Biochemist: How does a nanobody grip exposed strands rich in acidic side chains, which give up their water only at a cost? That is the problem at this site on a bacterial OsmC family protein.

The target is: MRTESEHLQSGNKIITDAPIDNEGKGEGFSPTDLVATSLANCMLTIMGIVARRHKVNIDGTRADVEKIMGTEPRRITEIQIEFYFPGNYDSKTKTILEKAALNCPVAKSLAESLQQSIGFNFSDQV

The starting nanobody is: DVQLQESGGGLVQAGGSLRLSCAASGSTDDIFRMGWWRQAPGKEREFVARINRYGRVRLADSVKGRFTISIDSAENTLALQMNRLKPEDTAVYYCFAFARRKYWGQGTQVTVSS

This is the structural model for those sequences.
Amino acid sequence: MRTESEHLQSGNKIITDAPIDNEGKGEGFSPTDLVATSLANCMLTIMGIVARRHKVNIDGTRADVEKIMGTEPRRITEIQIEFYFPGNYDSKTKTILEKAALNCPVAKSLAESLQQSIGFNFSDQV
Amino acid sequence: DVQLQESGGGLVQAGGSLRLSCAASGSTDDIFRMGWWRQAPGKEREFVARINRYGRVRLADSVKGRFTISIDSAENTLALQMNRLKPEDTAVYYCFAFARRKYWGQGTQVTVSS
């Protein structure tokens, strides 16, 4: 099953497909993939805003996102995110970025029963 | 904080096998992924394998079919079974754990002679 959503102000579109294990073709993001990705993107966005305010450059930060599905009911039970930062930052900056990410609006909007496992890898540790 | 201790490295002939172990201690409840990276002399560090708390595995293409990663839940110990070893597998192997931060062990040397 494929769906299309349009952001009316910009005209941008998002296409979804069900995962193969739920009658989809597996050819793109599933709705639950969008939930997991939205969490990571919200965290990246808030960290970017905070970094700019503190004159810190985090451009090039990447996220590795994995969703964990439960079976009764079928739902996301955990989202695992690893952030990979391109630079080395002082301890205060690391704390500011971590707090910003963990308190982003999507993180606060997800059900408490959905476990958020979020790790931060700064380049001073390989 | 998490402390990681590797063991099981050594010298082995091509075609042989080794089993690496990594014991995690300290604040281990928040660890959601563990795994292995390796670094050969004069080369960049490369990903080898990882496993999450539910047993989902990812292996580098270069080791698929030869290496197996597992967790011994009774001892909170990560293992890497390395079979059909080749000289290009020679490297220092580092255990890692992901929680709020990424933690590394000190590394264990694996040397595969031809």

Structural biologist: Every structure and binding effect here is a computed estimate, still needing experimental confirmation. Numbering runs sequentially along each chain, without an antibody scheme. Each round mutates the nanobody's parent sequence, meaning the best design so far.

Biochemist: Start with R100I, in CDR3. Arg100 rests against the target's Phe120, and their backbones share a hydrogen bond.

Structural biologist: It is predicted to be harmful, and the complex cannot be placed reliably. Isoleucine's branching may fit this backbone pairing poorly, or the lost charge may matter.

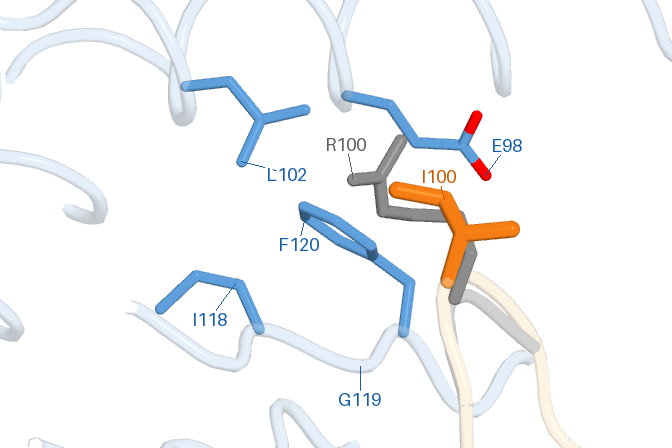
R100I near target Glu98 and Phe120, with the old side chain gray, the new one orange and target residues blue. These views use one predicted model apiece and draw its polar contacts as dashes; the text follows the consensus of the predictions, so the two can differ.

Biochemist: What about F98E? This CDR3 ring lies against the target's Glu82, Tyr84, Gly119 and Asn121.

Structural biologist: The prediction is very harmful, with no trustworthy binding geometry. A carboxylate beside target Glu82 probably brings repulsion.

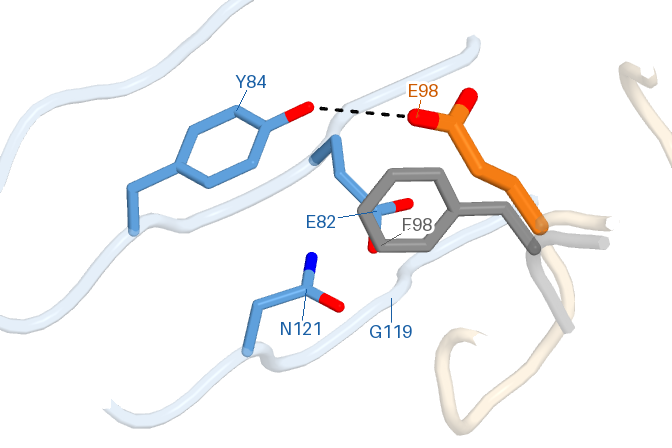
F98E with target Glu82, Tyr84, Gly119 and Asn121.

Biochemist: And F32L? Phe32, in CDR1, covers the target's Gln80, Glu82, Ser117, Ile118 and Gly119.

Structural biologist: That is also predicted to be very harmful, leaving the docking uncertain. Glycine exposes a flat patch of strand, which a broad ring probably covers better than leucine.

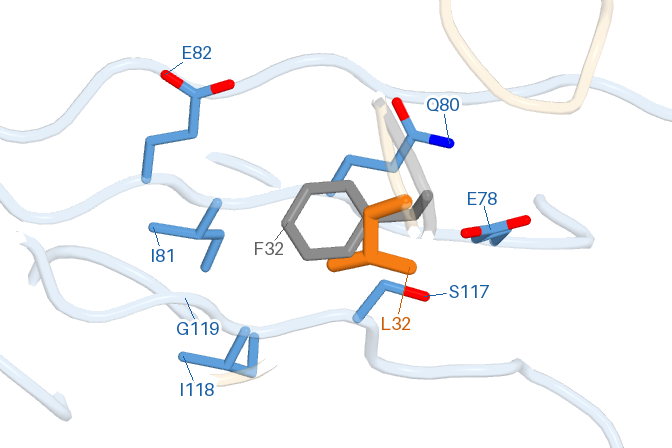
F32L overlaid on the parent's pose, with target Gln80, Ser117 and Gly119.

Biochemist: R53L changes a CDR2 arginine that forms a salt bridge with target Glu78 and a hydrogen bond with target Ser117.

Structural biologist: It comes out harmful in the prediction, without a dependable pose. Leucine can make neither interaction and may sit badly among polar neighbors.

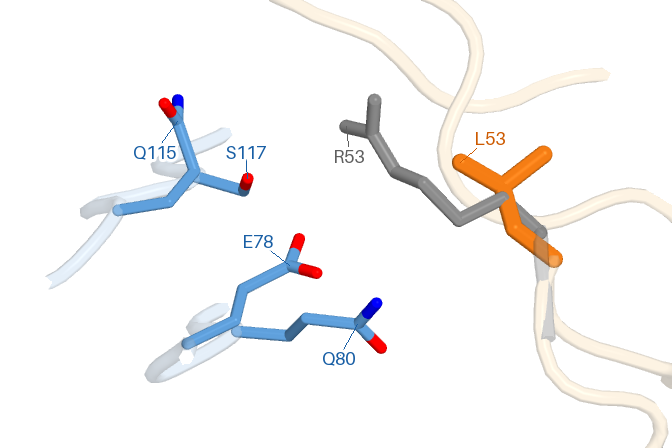
R53L with target Glu78, Gln80 and Ser117.

Biochemist: F98Y adds a hydroxyl to the ring touching target Glu82 and Tyr84. What follows?

Structural biologist: A harmful change is predicted, and the arrangement is unresolved. Perhaps there is no room for a larger, more polar side chain.

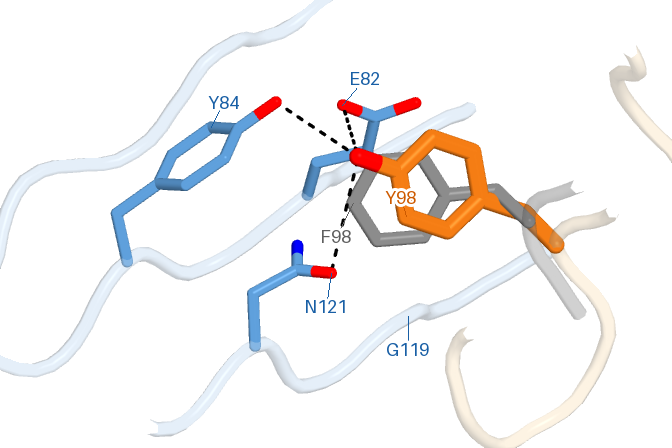
F98Y with target Glu82, Tyr84 and Asn121.

Biochemist: Does R100Y alter things, putting a ring where arginine meets target Phe120?

Structural biologist: It is predicted to be harmful, again with no settled pose. Like isoleucine, tyrosine lacks arginine's flexibility and charge, either of which could count.

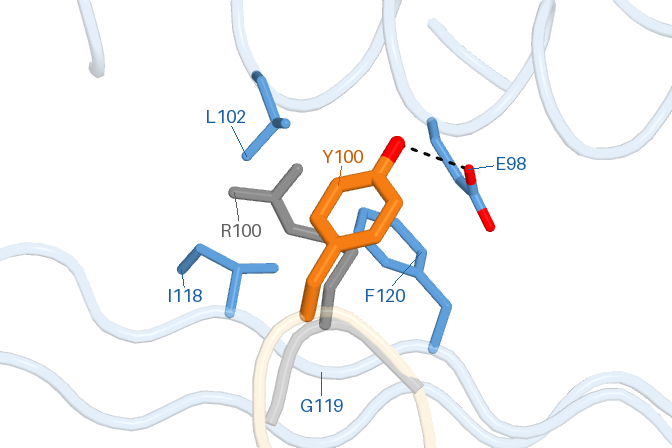
R100Y with target Glu98, Leu102 and Phe120.

Biochemist: Next is R101Y. Arg101, in CDR3, pairs with the target's Glu98 but sits close to its positive Lys94.

Structural biologist: This mutation is predicted to be helpful and enters the parent sequence. Tyr101 lies against target Glu98 and hydrogen-bonds to it, while binder Arg100 takes over the salt bridge. Relieving repulsion from Lys94 plausibly outweighs two losses elsewhere: binder Asn52 releases target Gln80, and binder Arg58 releases target Asp64.

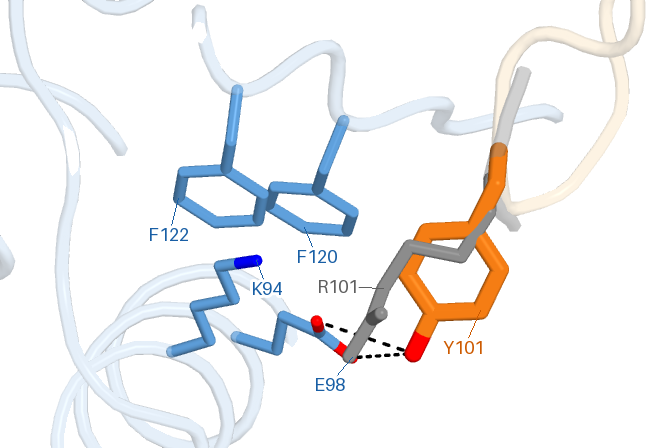
R101Y with target Lys94, Glu98 and Phe120.

Biochemist: How about K102R? This CDR3 lysine leans on target Asn121.

Structural biologist: Harmful, according to the prediction. Arg102 gains a salt bridge to target Glu82 and both hydrogen-bonds to and contacts target Tyr84. However, binder Phe32 and Arg33 lose their packing against Glu82, and binder Phe98 leaves Tyr84. The larger group may crowd its neighbors.

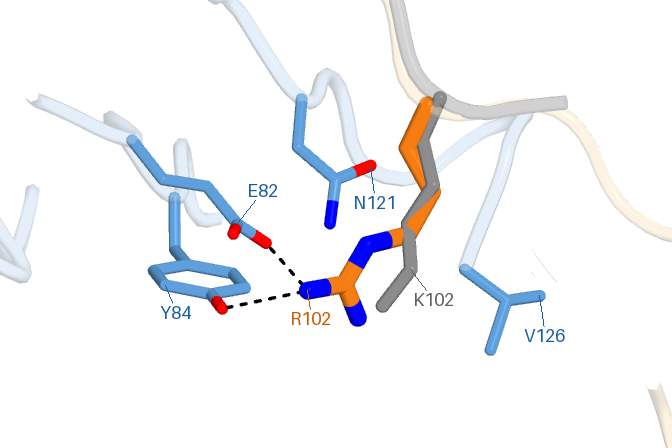
K102R with target Glu82, Tyr84 and Asn121.

Biochemist: R53S shortens the side chain reaching target Glu78 and Ser117. How does it fare?

Structural biologist: It is predicted to be harmful. Ser53 finds a hydrogen bond to target Gln80, which apparently does not repay the lost interactions in this parent.

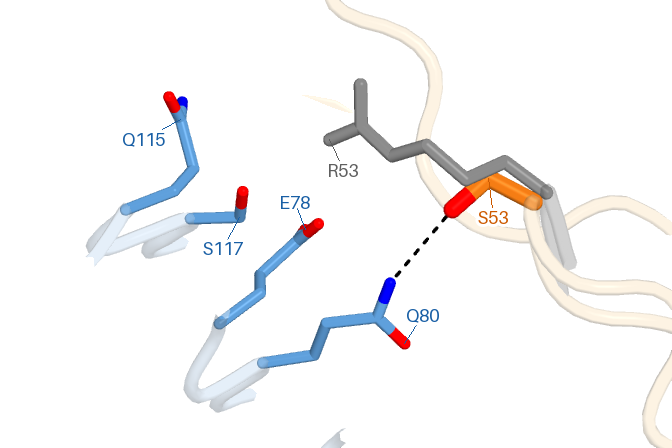
R53S with target Glu78, Gln80 and Ser117.

Biochemist: Then F98V. The ring currently touches the target's Glu82, Tyr84, Gly119, Phe120 and Asn121.

Structural biologist: The prediction calls it helpful, so it is carried forward. Val98 touches only Glu82, and binder Phe32 and Arg33 lose packing there. But binder Lys102 now forms a salt bridge with Glu82, and binder Asn52 regains target Gln80. A small nonpolar residue may make room for the lysine without glutamate's charge or tyrosine's bulk.

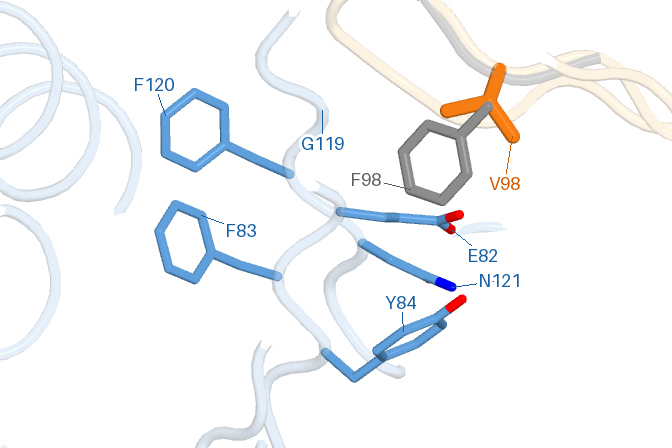
F98V with target Glu82, Tyr84 and Asn121.

Biochemist: What happens with R50Y? Arg50, in CDR2, forms salt bridges with the target's Asp64 and Glu66.

Structural biologist: The predicted effect is very harmful. Tyr50 only grazes Glu66, and binder Asn52 loses its bond to target Gln80. A neutral ring presumably cannot offset these clustered acids.

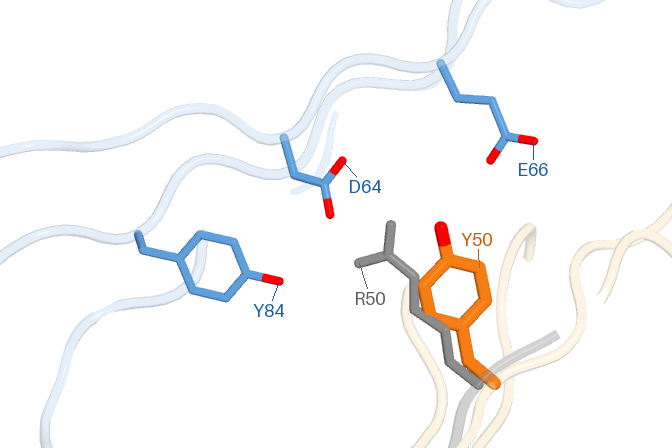
R50Y with target Asp64, Glu66 and Tyr84.

Biochemist: Take Y54R, Y101R and K102R together. Tyr54, in CDR2, contacts target Ile68 and hydrogen-bonds to target Glu78. Tyr101 holds target Glu98, and Lys102 pairs with target Glu82.

Structural biologist: Together they are predicted to be harmful. The new arginines form salt bridges with Glu78, Glu98 and Glu82, respectively, but Arg101 is back beside target Lys94, and binder Asn52 loses a hydrogen bond to target Glu66. Renewed repulsion is plausible, though no single mutation can be blamed.

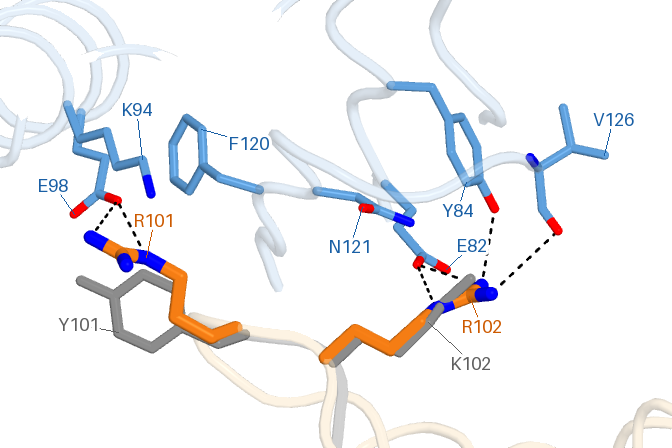
K102R and Y101R with target Glu82, Tyr84, Lys94 and Glu98.

Biochemist: And R53S, Y54S and K102R? Arg53 and Tyr54 both engage target Glu78, while Lys102 meets target Glu82.

Structural biologist: This set is predicted to be helpful and becomes the parent sequence. Ser53 hydrogen-bonds to target Gln80, and Ser54 still touches target Ile68. Arg102 keeps the Glu82 bridge, bonds to target Tyr84 and contacts target Asn121. Binder Tyr101 gains contact with target Phe120, while framework Trp104 leaves target Val126.

R53S and K102R were each unfavorable alone in an earlier parent, so context seems to matter. Val98 may leave room for Arg102, and paired serines may let CDR2 settle closer, but the credit cannot be divided.

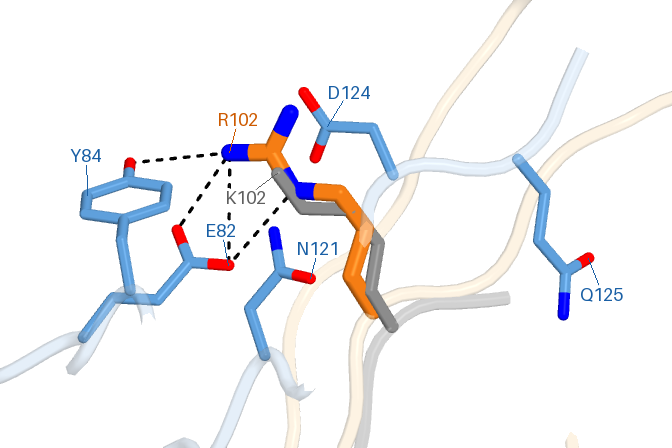
K102R with target Glu82, Tyr84 and Asn121.

Biochemist: What of R100Q? Arg100 now bridges to target Glu98 besides pairing with the target's Phe120 backbone.

Structural biologist: Very harmful is the prediction, and no reliable pose emerges. Glutamine is flexible but neutral, so charge, or arginine's reach, probably matters here.

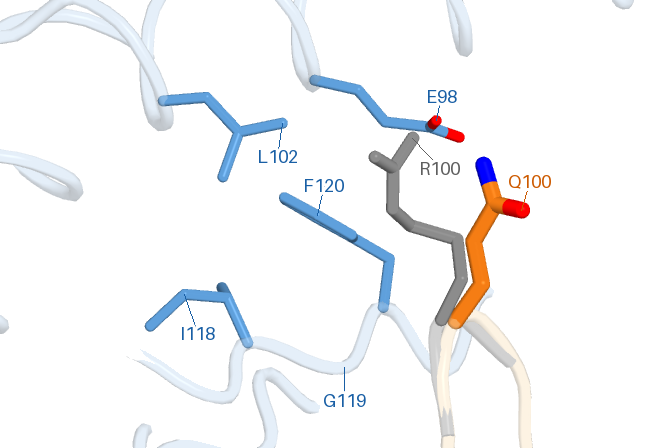
R100Q overlaid on the parent's pose, with target Glu98 and Phe120.

Biochemist: Consider R33I, S53T and Y101R. Arg33, in CDR1, forms salt bridges with the target's Asp64, Glu66 and Glu82. Ser53 bonds to target Gln80, and Tyr101 contacts target Glu98 and Phe120.

Structural biologist: The combination is predicted to be very harmful. Ile33 merely rests on Glu82, and binder Arg50 abandons Asp64 and Glu66 for Glu82. Thr53 keeps the Gln80 bond, while Arg101 pairs with Glu98 but approaches target Lys94 again. Disrupting the charge network is a likely contributor.

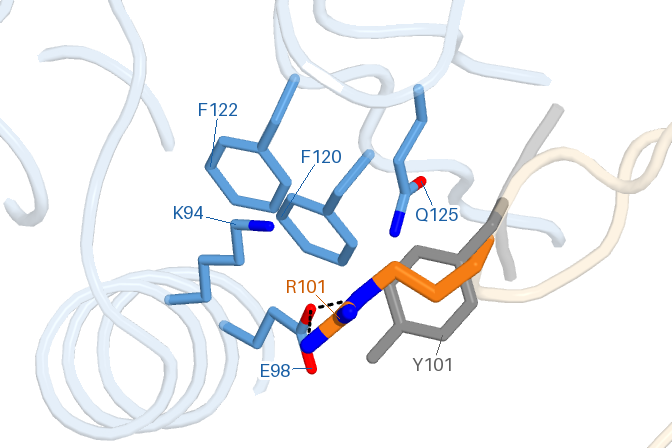
Y101R with target Lys94, Glu98 and Phe120.

Biochemist: R33V alone replaces that partner of target Asp64, Glu66 and Glu82. What is the result?

Structural biologist: It too is predicted to be very harmful. Val33 scarcely reaches Glu82, binder Arg50 loses target Asp64, and binder Tyr101 leaves target Phe120. This isolates position 33 and suggests its arginine organizes the pairing with the acids.

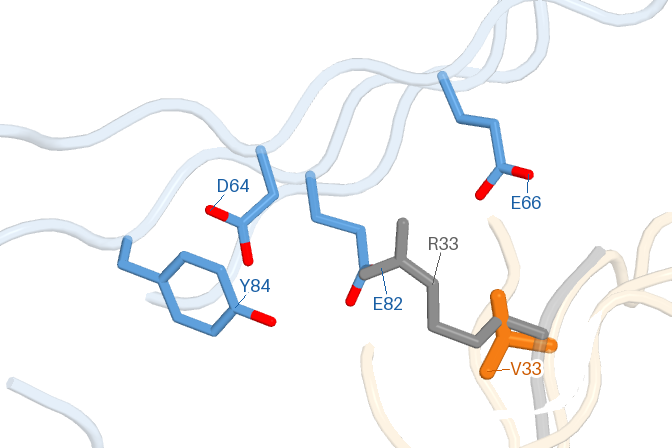
R33V with target Asp64, Glu66 and Glu82.

Biochemist: How about N52Y, R100I and R102V? Asn52, in CDR2, hydrogen-bonds to target Glu66 and Gln80. Arg100 and Arg102 pair with target Glu98 and Glu82, respectively.

Structural biologist: They are predicted to be very harmful as a group, and the binding mode is undetermined. Removing positive charges while enlarging residue 52 could explain it, but the effects are inseparable.

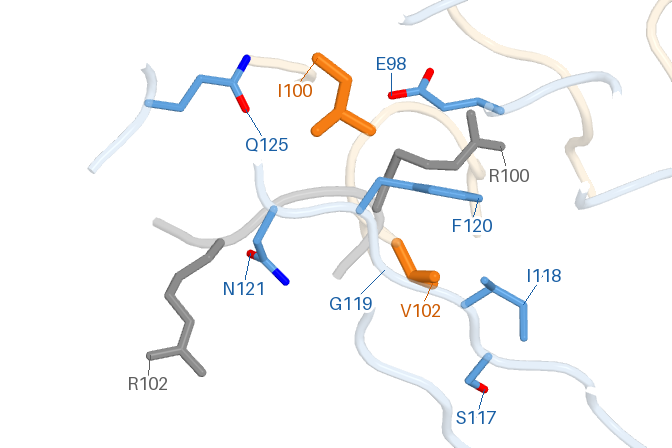
R100I and R102V with target Glu98, Phe120 and Asn121.

Biochemist: F32H swaps one ring for another over the target's Gln80, Ile81, Ser117, Ile118 and Gly119. How does that go?

Structural biologist: The prediction is very harmful, with no convincing placement. Histidine is smaller and more polar. Taken with leucine, this suggests the patch needs both breadth and hydrophobicity.

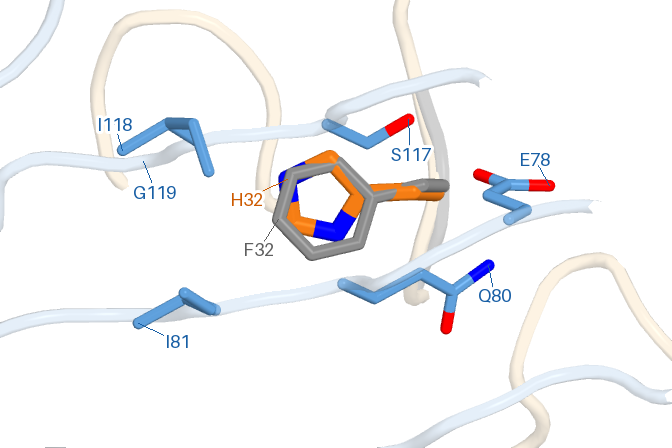
F32H overlaid on the parent's pose, with target Gln80, Ile81 and Gly119.

Biochemist: And F32L, S53R and R102Y? Phe32 covers that same patch, Ser53 bonds to target Gln80, and Arg102 engages target Glu82, Tyr84 and Asn121.

Structural biologist: Collectively they are predicted to be very harmful, leaving no pose to interpret. F32L was strongly unfavorable alone and may suffice, although the others could contribute.

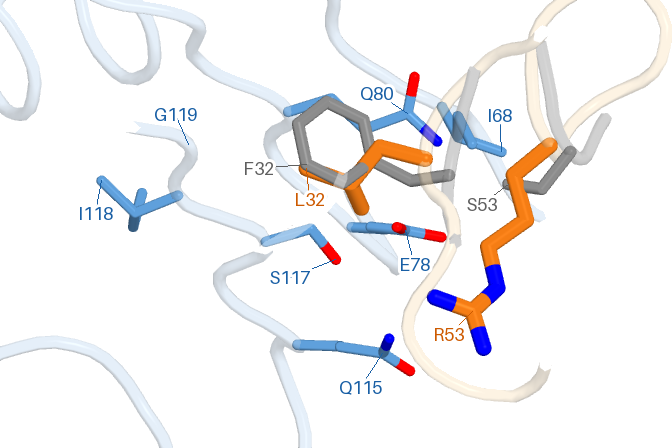
F32L and S53R overlaid on the parent's pose, with target Glu78, Gln80 and Gly119.

Biochemist: Which design is best overall?

Structural biologist: The one carrying R53S, Y54S, F98V, R101Y and K102R. It is predicted to be far better than the start, with a confidently modelled interface.

Its sequence is: DVQLQESGGGLVQAGGSLRLSCAASGSTDDIFRMGWWRQAPGKEREFVARINSSGRVRLADSVKGRFTISIDSAENTLALQMNRLKPEDTAVYYCFAVARYRYWGQGTQVTVSS

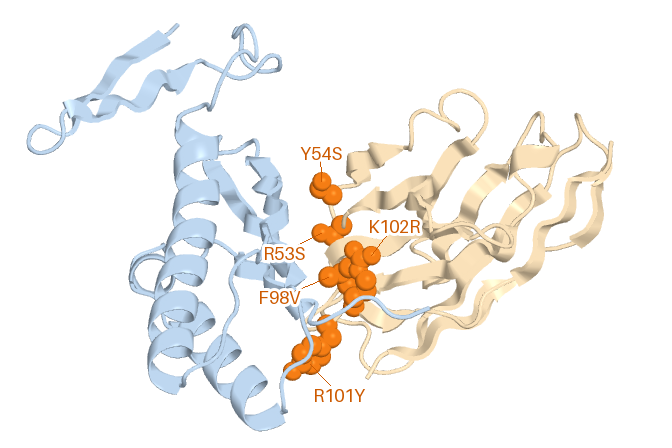
The final complex, with the target pale blue, the binder pale orange and side chains differing from the start as orange spheres.

Biochemist: So what does this target want from a binder?

Structural biologist: The predictions favor arginines at binder positions 33 and 50 against the target's Asp64, Glu66 and Glu82, and phenylalanine at 32 over the strand surface around target Gly119. They favor arginine at 100, pairing with target Glu98 and the Phe120 backbone, and neutral tyrosine at 101 near target Lys94. Small, nonpolar valine suits position 98, while serines at 53 and 54 and arginine at 102 are favored as a set in that background.

They disfavor removing the anchoring arginines, making residue 32 smaller or more polar, putting an acid or a bulkier ring at 98, and placing positive charge beside target Lys94. Even on this acidic surface, an added salt bridge appears useful only when its neighbors can accommodate it.